Designing a minibinder against the flavin reductase RutF

The target is the bacterial NADH-FMN oxidoreductase RutF, or possibly one domain of it: MKSFNEVDVKSLNFNVFSLFDDRWLLLTAGQFSNKAFNTMTISWGSMGIMWNRPFAQVVVRPTRFTFQFMNRFDYFTLCAFPEAYRPALSLLGTKSGRDGDKIAEAGLTPFPLPEEKSVAFEEADLIVVCKKIYQDDFHPENFLDPAIEDNYAQNDYHRIYFGEVVRVLKKKNRSFTPFDFAQGRPSTTLREREYGC

The starting design is a minibinder of 83 residues: MSEEFKKFLKEFYESMENEPVLDAFIIFLVYLNWNPKDFTKEILIEAFEGLIEKAKEEKDYENLKNVELQRKSQFKDHEEAQQ

Co-folded model of the target and the binder:
């Protein structure tokens, strides 16, 4: 995508706890053709190195539309957004999409990643492209802290997905061009915290 | 019934005949997600019942459970979805 640069996963510098729990992410699976994709807001997951591979790990309840797409397709994406998109993420974190095009209502523009047969969003400032390499279901007898069961009153235990990070795309940072500062252009380089990360 | 919905129904039931239940389920969910108002309650019930029967015929008990959960979620404002 022309508004993004591909970067090395080890060049990323963020607080993973804040990325998930404070900023949130869109989890997307499926393909752009025929609109055969679905997305949901997530705040649970992890990132790290397993099997000598960088991974992102997410969980999805079987009651979510996205669950079926996660099971059918080999790739998923995680998209992070500037703070201004928090209301959009809240909208997409509610009920399923049966009430029309919630992506457009949220002001988001999906686009294809053809090589990974996956979908991301133009408004994201970070895109993590994952190929699924392992999945499992939680076994409730293995919850050593019984309070965890409070999340599963309807026995809708999440499925666990591990995806190898195969691409990382970051929004191009046009706000930081030194040329604008050298030309004395107002605002564009000196206080660039209104847009993106 | 729109021509687009007729085309969907043809594609869906062809997939029900020729493909695994998960593939047919995805075709159904894609159309439902983008065109929810094309479905009457009767058509929704019929589609879910067909997917359930197909999952049973295939002995795909994971997808049987998943289809049943999605049906419940779709009708949660009714007594059947009252949890």
């Amino acid at each position: 995508m022309k508004s993004f640069n591909e970067v090395d996963v080890k060049s990323l510098n963020f607080n993973v706890f804040s990325l998930f729990d404070d900023r949130w992410l869109l989890l997307t699976a499926g393909q752009f053709s025929n609109k055969a994709f679905n997305t949901m807001t997530i705040s649970w997951g992890s990132m790290g190195i397993m099997w000598n591979r960088p991974f992102a790990q997410v969980v999805v309840r079987p009651t979510r539309f996205t669950f079926q797409f996660m099971n059918r397709f080999d790739y998923f994406t995680l998209c992070a957004f500037p703070e201004a998109y928090r209301p959009a993420l809240s909208l997409l974190g509610t009920k399923s999409g049966r009430d029309g095009d919630k992506i457009a209502e949220a002001g988001l523009t999906p686009f294809p990643l053809p090589e990974e047969k996956s979908v991301a969003f133009e408004e994201a400032d970070l895109i993590v492209v994952c190929k699924k390499i392992y999945q499992d279901d939680f076994h409730p007898e293995n919850f050593l802290d019984p309070a965890i069961e409070d999340n599963y009153a309807q026995n809708d235990y999440h499925r666990i997905y591990f995806g190898e990070v195969v691409r990382v795309l970051k929004k191009k940072n046009r706000s930081f061009t030194p040329f604008d500062f050298a030309q004395g252009r107002p605002s564009t380089t000196l206080r660039e915290r209104e847009y993106g990360c | 019934m729109s021509e687009e919905f007729k085309k969907f129904l043809k594609e869906f039931y062809e997939s029900m005949e020729n493909e695994p239940v998960l593939d047919a389920f995805i075709i159904f969910l894609v159309y439902l997600n983008w065109n929810p108002k094309d479905f009457t309650k009767e058509i929704l019930i019929e589609a879910f019942e067909g997917l359930i029967e197909k999952a049973k015929e295939e002995k795909d008990y994971e997808n049987l459970k998943n289809v049943e959960l999605q049906r419940k979620s779709q009708f949660k404002d009714h007594e059947e979805a009252q949890q």

The site centers on a target helix bearing F65, F67, Q68, F69 and R72, with loops around K35, T63 and R98 and the strand residues F37, N38 and R159 nearby. Helix 2 of the binder lies along the target helix and extends to K35, while helix 4 meets F67, R159 and the T63 loop. The structures here are modeled, so every effect on binding is a prediction and not a measurement. Each step adds one or more mutations to the reference, the best design so far, and is compared with it. Mutations always refer to the binder.

What does W34D+N66H do to the starting design? The pair is predicted to destabilize the complex. Binder W34 normally hydrogen bonds to the backbone of target K35 and rests against K35, F37 and D101, while binder N66 touches target F67. The variant cannot be placed reliably. Trading a broad indole ring for a small acid may be costly, but the effects of the two mutations cannot be separated.

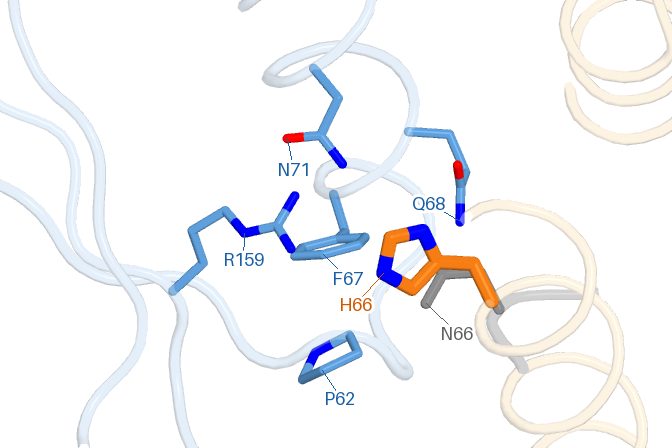
N66H is shown with target P62, F67, Q68, N71 and R159, the old side chain in gray, the new one in orange and the target residues in blue. Only one of the repeated predictions is pictured each time, with dashes for its possible hydrogen bonds; the discussion ignores those that don't recur across predictions.

How does L29M+E62H fare? This variant is less likely to bind, by the model. Binder L29 sits against target F65 and Q68, and binder E62 forms a salt bridge with target R159. Methionine is more flexible than leucine and histidine lacks the negative charge, so either could contribute, though the new binding arrangement is uncertain.

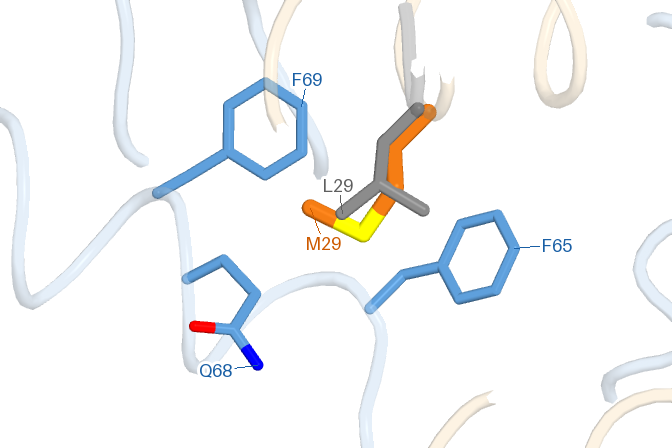
L29M appears beside target F65, Q68 and F69.

What about D23W, in helix 2? It is computed to be unfavorable, and the starting design remains the reference. The aspartate pairs with target R72, whereas the tryptophan variant has no dependable position on the target. Loss of the salt bridge is a plausible cause.

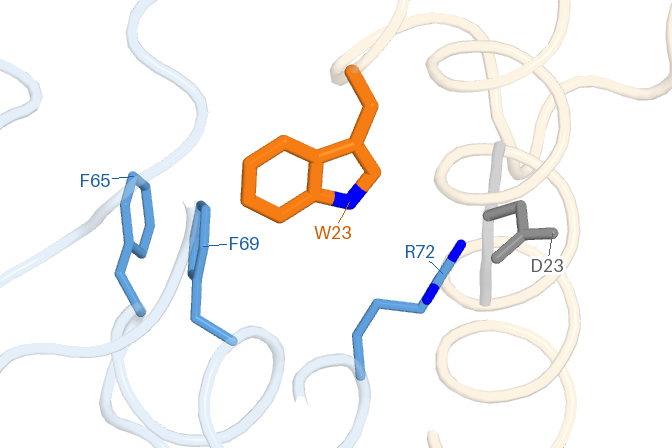
D23W is laid onto the earlier design's pose, near target F65, F69 and R72.

What happens with N33Q, farther along that helix? The mutation is expected to enhance affinity greatly, and it enters the reference. Asparagine only grazes target F37, N38, F65 and the loop around R98. Glutamine hydrogen bonds to the backbone of F37 and to N38, and settles against F65, so one extra methylene seems to bring the amide within reach of its partners. Elsewhere, binder A81 and Q83 pick up contacts with target G93 and W44, respectively.

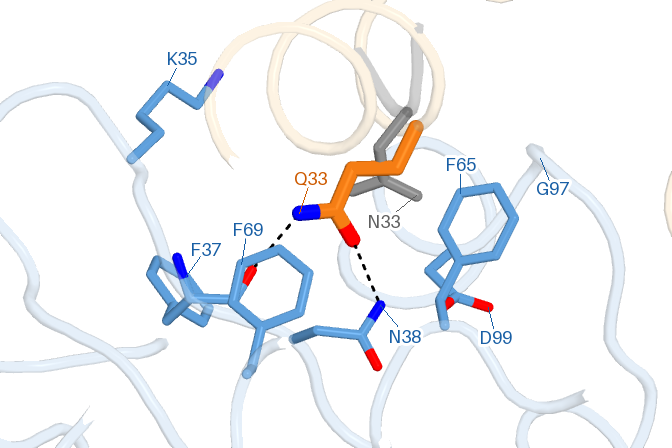
N33Q is surrounded by target K35, F37, N38, F65, F69, G97 and D99.

How does I26W+K72H compare with this reference? By the model, it is less likely to bind. In helix 2, W26 keeps the isoleucine's contacts with target Q68, F69 and R72 and adds F73; in helix 4, residue 72 only brushes target Q154 either way. Binder Q33 gains target F69, but binder L22, L29 and N66 lose target R72, F69 and F67, respectively. The large ring may displace its neighbors, although it is not tested alone.

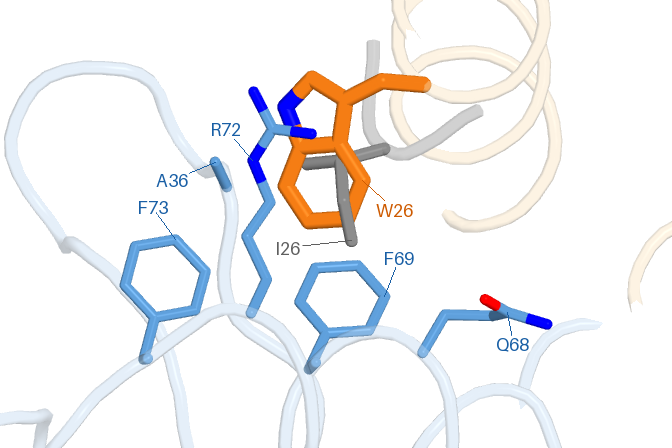
I26W is drawn with target A36, Q68, F69, R72 and F73.

What comes of E79P+E80R, near the end of helix 4? Predicted affinity is about the same, and the reference stands. Binder E79 forms a salt bridge with target R64, and binder E80 makes a backbone hydrogen bond to it. Afterward, P79 just skims target T94, and R80 hardly meets target R64 and G93. The original bonds appear to add little overall.

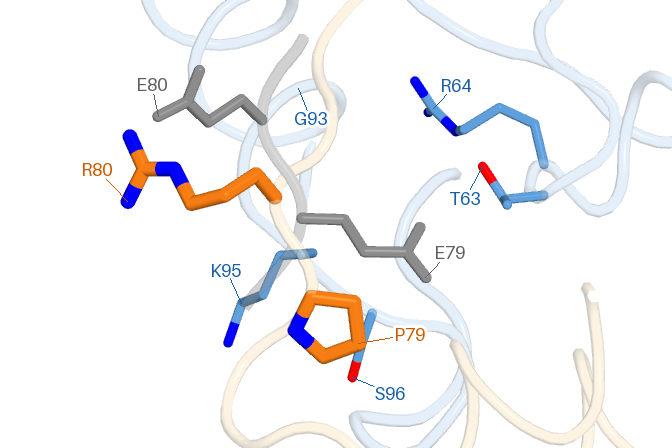
E79P and E80R are shown near target T63, R64, G93, K95 and S96.

And the charge reversal E79K? It is computed to be neutral and is not kept. Lysine gives up the salt bridge with target R64 and leans on target T94. Binder A81 gains a backbone hydrogen bond to R64, and binder Q82 meets target W24 and T41, which may offset the loss.

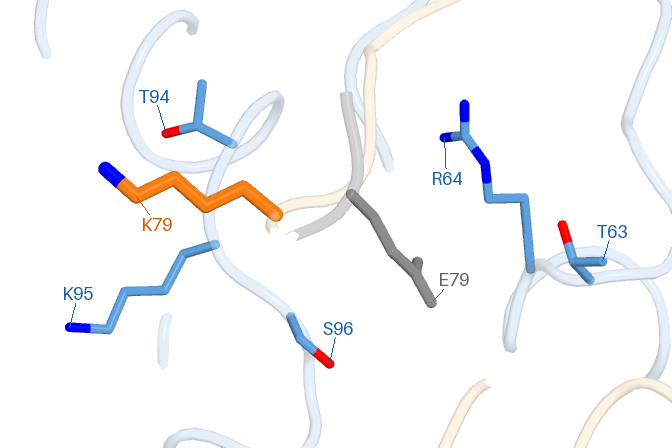
E79K appears with target T63, R64, T94, K95 and S96.

What is the effect of Q82E, beside the binder's C terminus? The variant is about as likely to bind as the reference, by the model, and is set aside. Glutamine hydrogen bonds with target S43, H158 and the V59 backbone, while glutamate holds no lasting contact. The contacts do not explain this result, unless bonds at the chain's end count for little.

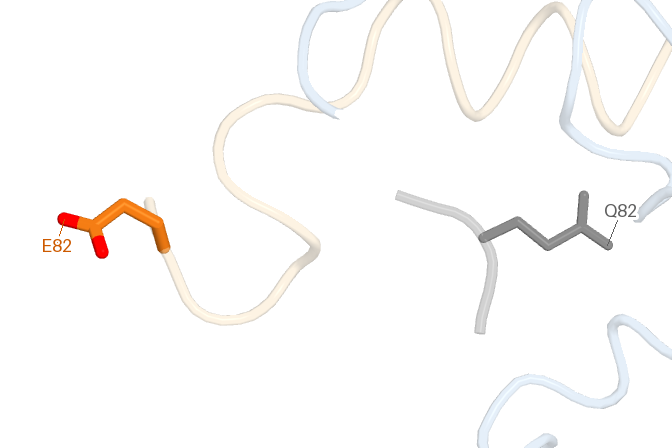
Q82E is shown with the old binder laid onto the new pose and no target residue close enough to draw.

Where does E79S leave the design? Affinity is expected to stay much the same, so the reference is unchanged. Serine loses the salt bridge with target R64 and finds no regular partner, while binder A81 again makes a backbone hydrogen bond to R64. Together with the proline and lysine variants, this suggests that the bridge is dispensable.

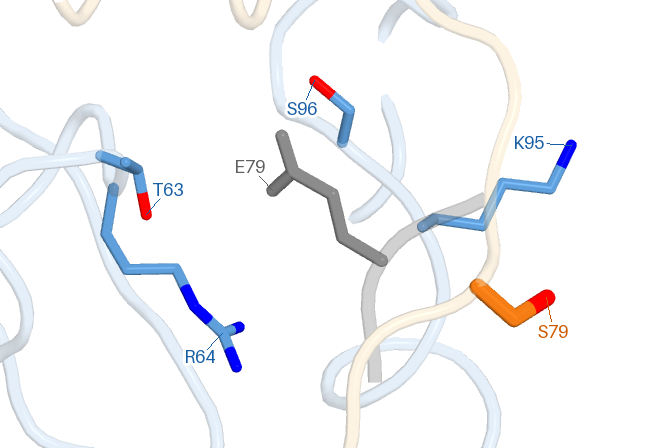
E79S is seen near target T63, R64, K95 and S96.

Back in helix 2, what does V30I do? It is expected to reduce affinity. Isoleucine touches target A36 and F69 just as valine does, and binder Q83 gains a hydrogen bond to target W44. These contacts offer no clear explanation, though there may be little room for another carbon.

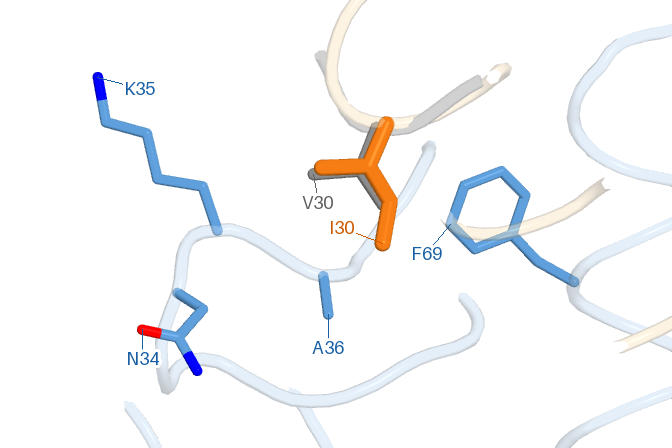
V30I is drawn beside target N34, K35, A36 and F69.

How does the design respond to D23F? The mutation is predicted to destabilize the complex severely. Phenylalanine cannot form the aspartate's salt bridge with target R72, and no trustworthy bound structure emerges. As with tryptophan, an aromatic ring seems a poor substitute for a small acid facing this arginine.

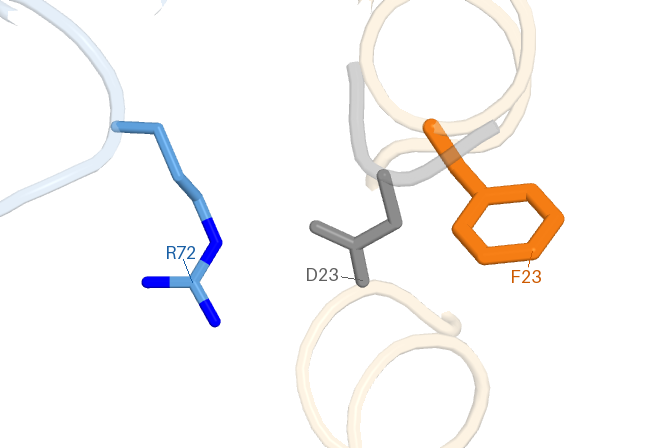
D23F is shown with target R72.

What follows from D23S+Q33M? The combination is computed to be highly unfavorable. Serine removes the charge that pairs with target R72, and methionine lacks the amide that bonds to target N38 and the F37 backbone. How the variant would dock is unresolved. Both losses in helix 2 could matter, and this step cannot apportion them.

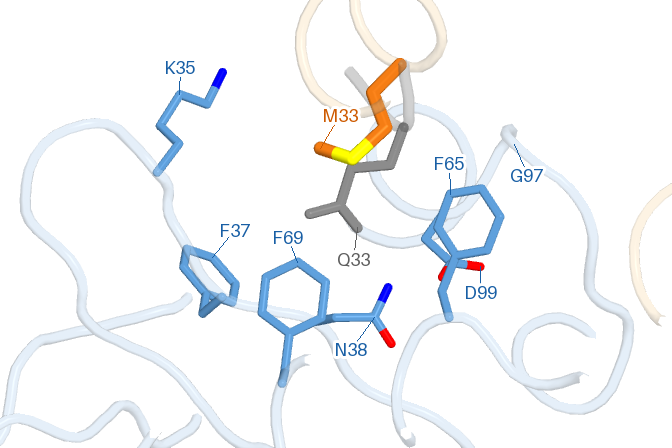
Q33M is laid onto the earlier design's pose, among target residues including F37, N38 and F65.

What about P36T, in the loop after helix 2? This design is far less likely to bind, by the model. The proline has no persistent target contact in the reference, and the threonine variant cannot be positioned with confidence, so contacts do not account for the drop. Proline's restricted backbone may help hold the loop in shape.

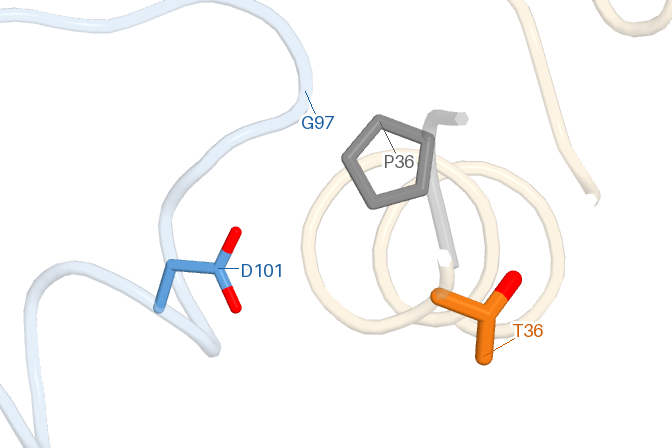
P36T is laid onto the earlier design's pose, near target G97 and D101.

How does V30S+D77E turn out? It is predicted to stabilize the complex, and both mutations join N33Q in the reference. In helix 2, serine keeps the valine's contact with target A36 but lets go of F69. In helix 4, where D77 has no consistent partner, the longer glutamate lies against target R98 and hydrogen bonds to its backbone. Binder D23 and I26 add packing with target R72 and F73, and binder Q70 bonds to the target T63 backbone, while binder A81 and Q83 release target G93 and W44. Either mutation, or both, could be responsible.

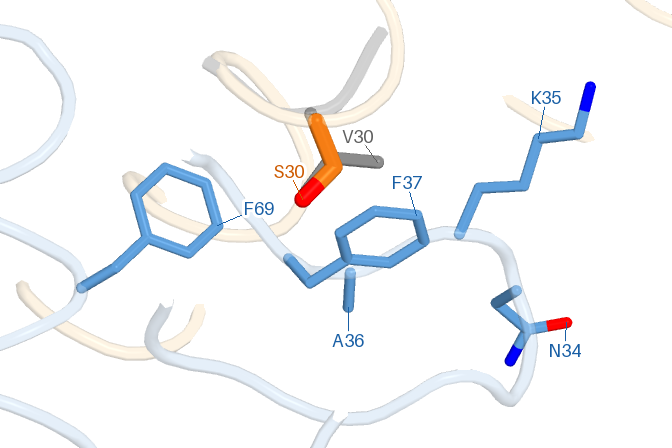
V30S appears with target N34, K35, A36, F37 and F69.

What does S30R+W34E bring to helix 2? A sharp reduction in affinity is expected. Binder S30 touches target A36, and binder W34 bonds to the target K35 backbone while covering K35, F37, D101 and I103. The variant has no reliable placement. Arginine may be too large, and glutamate would replace an aromatic surface with a negative charge near target D101, but neither effect is isolated.

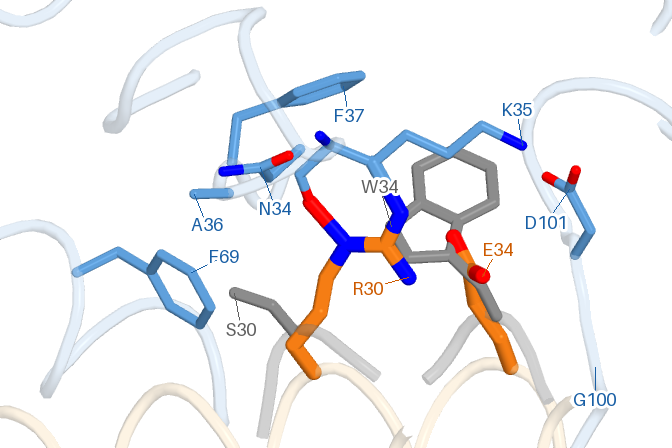
S30R and W34E are drawn among target residues including K35, A36, F37, F69 and D101.

And S73I, in helix 4? The mutation is computed to be favorable and is carried into the reference. Serine makes no sustained contact, whereas isoleucine rests on target T63, probably covering the threonine's nonpolar surface. Binder Q74 gains a backbone hydrogen bond to target R98 as binder E77 loses its bond there. Binder D23 gives up its packing against target R72 but keeps the salt bridge.

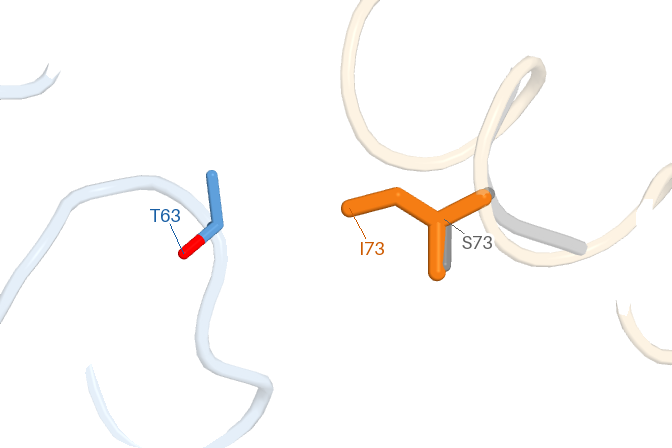
S73I is shown next to target T63.

The best design of the series carries V30S+N33Q+S73I+D77E and is far more likely to bind than the start, by the model, with a confidently predicted interface. Its sequence is: MSEEFKKFLKEFYESMENEPVLDAFIIFLSYLQWNPKDFTKEILIEAFEGLIEKAKEEKDYENLKNVELQRKIQFKEHEEAQQ

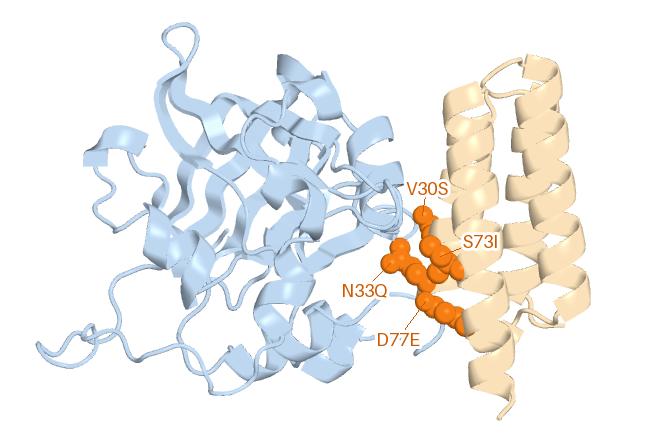
The whole final complex has the target in pale blue and the binder in pale orange, with orange spheres for the side chains that differ from the start.

What, then, does this target want from a binder? The predictions favor a helix 2 that lays nonpolar L22, F25, I26, L29 and L32 along the target stretch from F65 to F73. They also favor an acid at binder position 23 for target R72, a glutamine at 33 that reaches target N38 and the F37 backbone, and probably a tryptophan at 34 against target K35 and F37. A small side chain seems to suit binder position 30, and proline suits 36. On helix 4, nonpolar I73 against target T63 is favored, and the best design keeps binder E62 paired with target R159, with binder N66, L69, Q70 and Q74 extending the interface.

The predictions weigh against aromatic residues at binder position 23, added bulk at 30 and threonine at 36. Acids at 34 and tryptophan at 26 also look risky, although they appear only in paired mutations. Changes at binder positions 79, 80 and 82 leave predicted affinity about where it is, even when they remove a salt bridge or hydrogen bonds.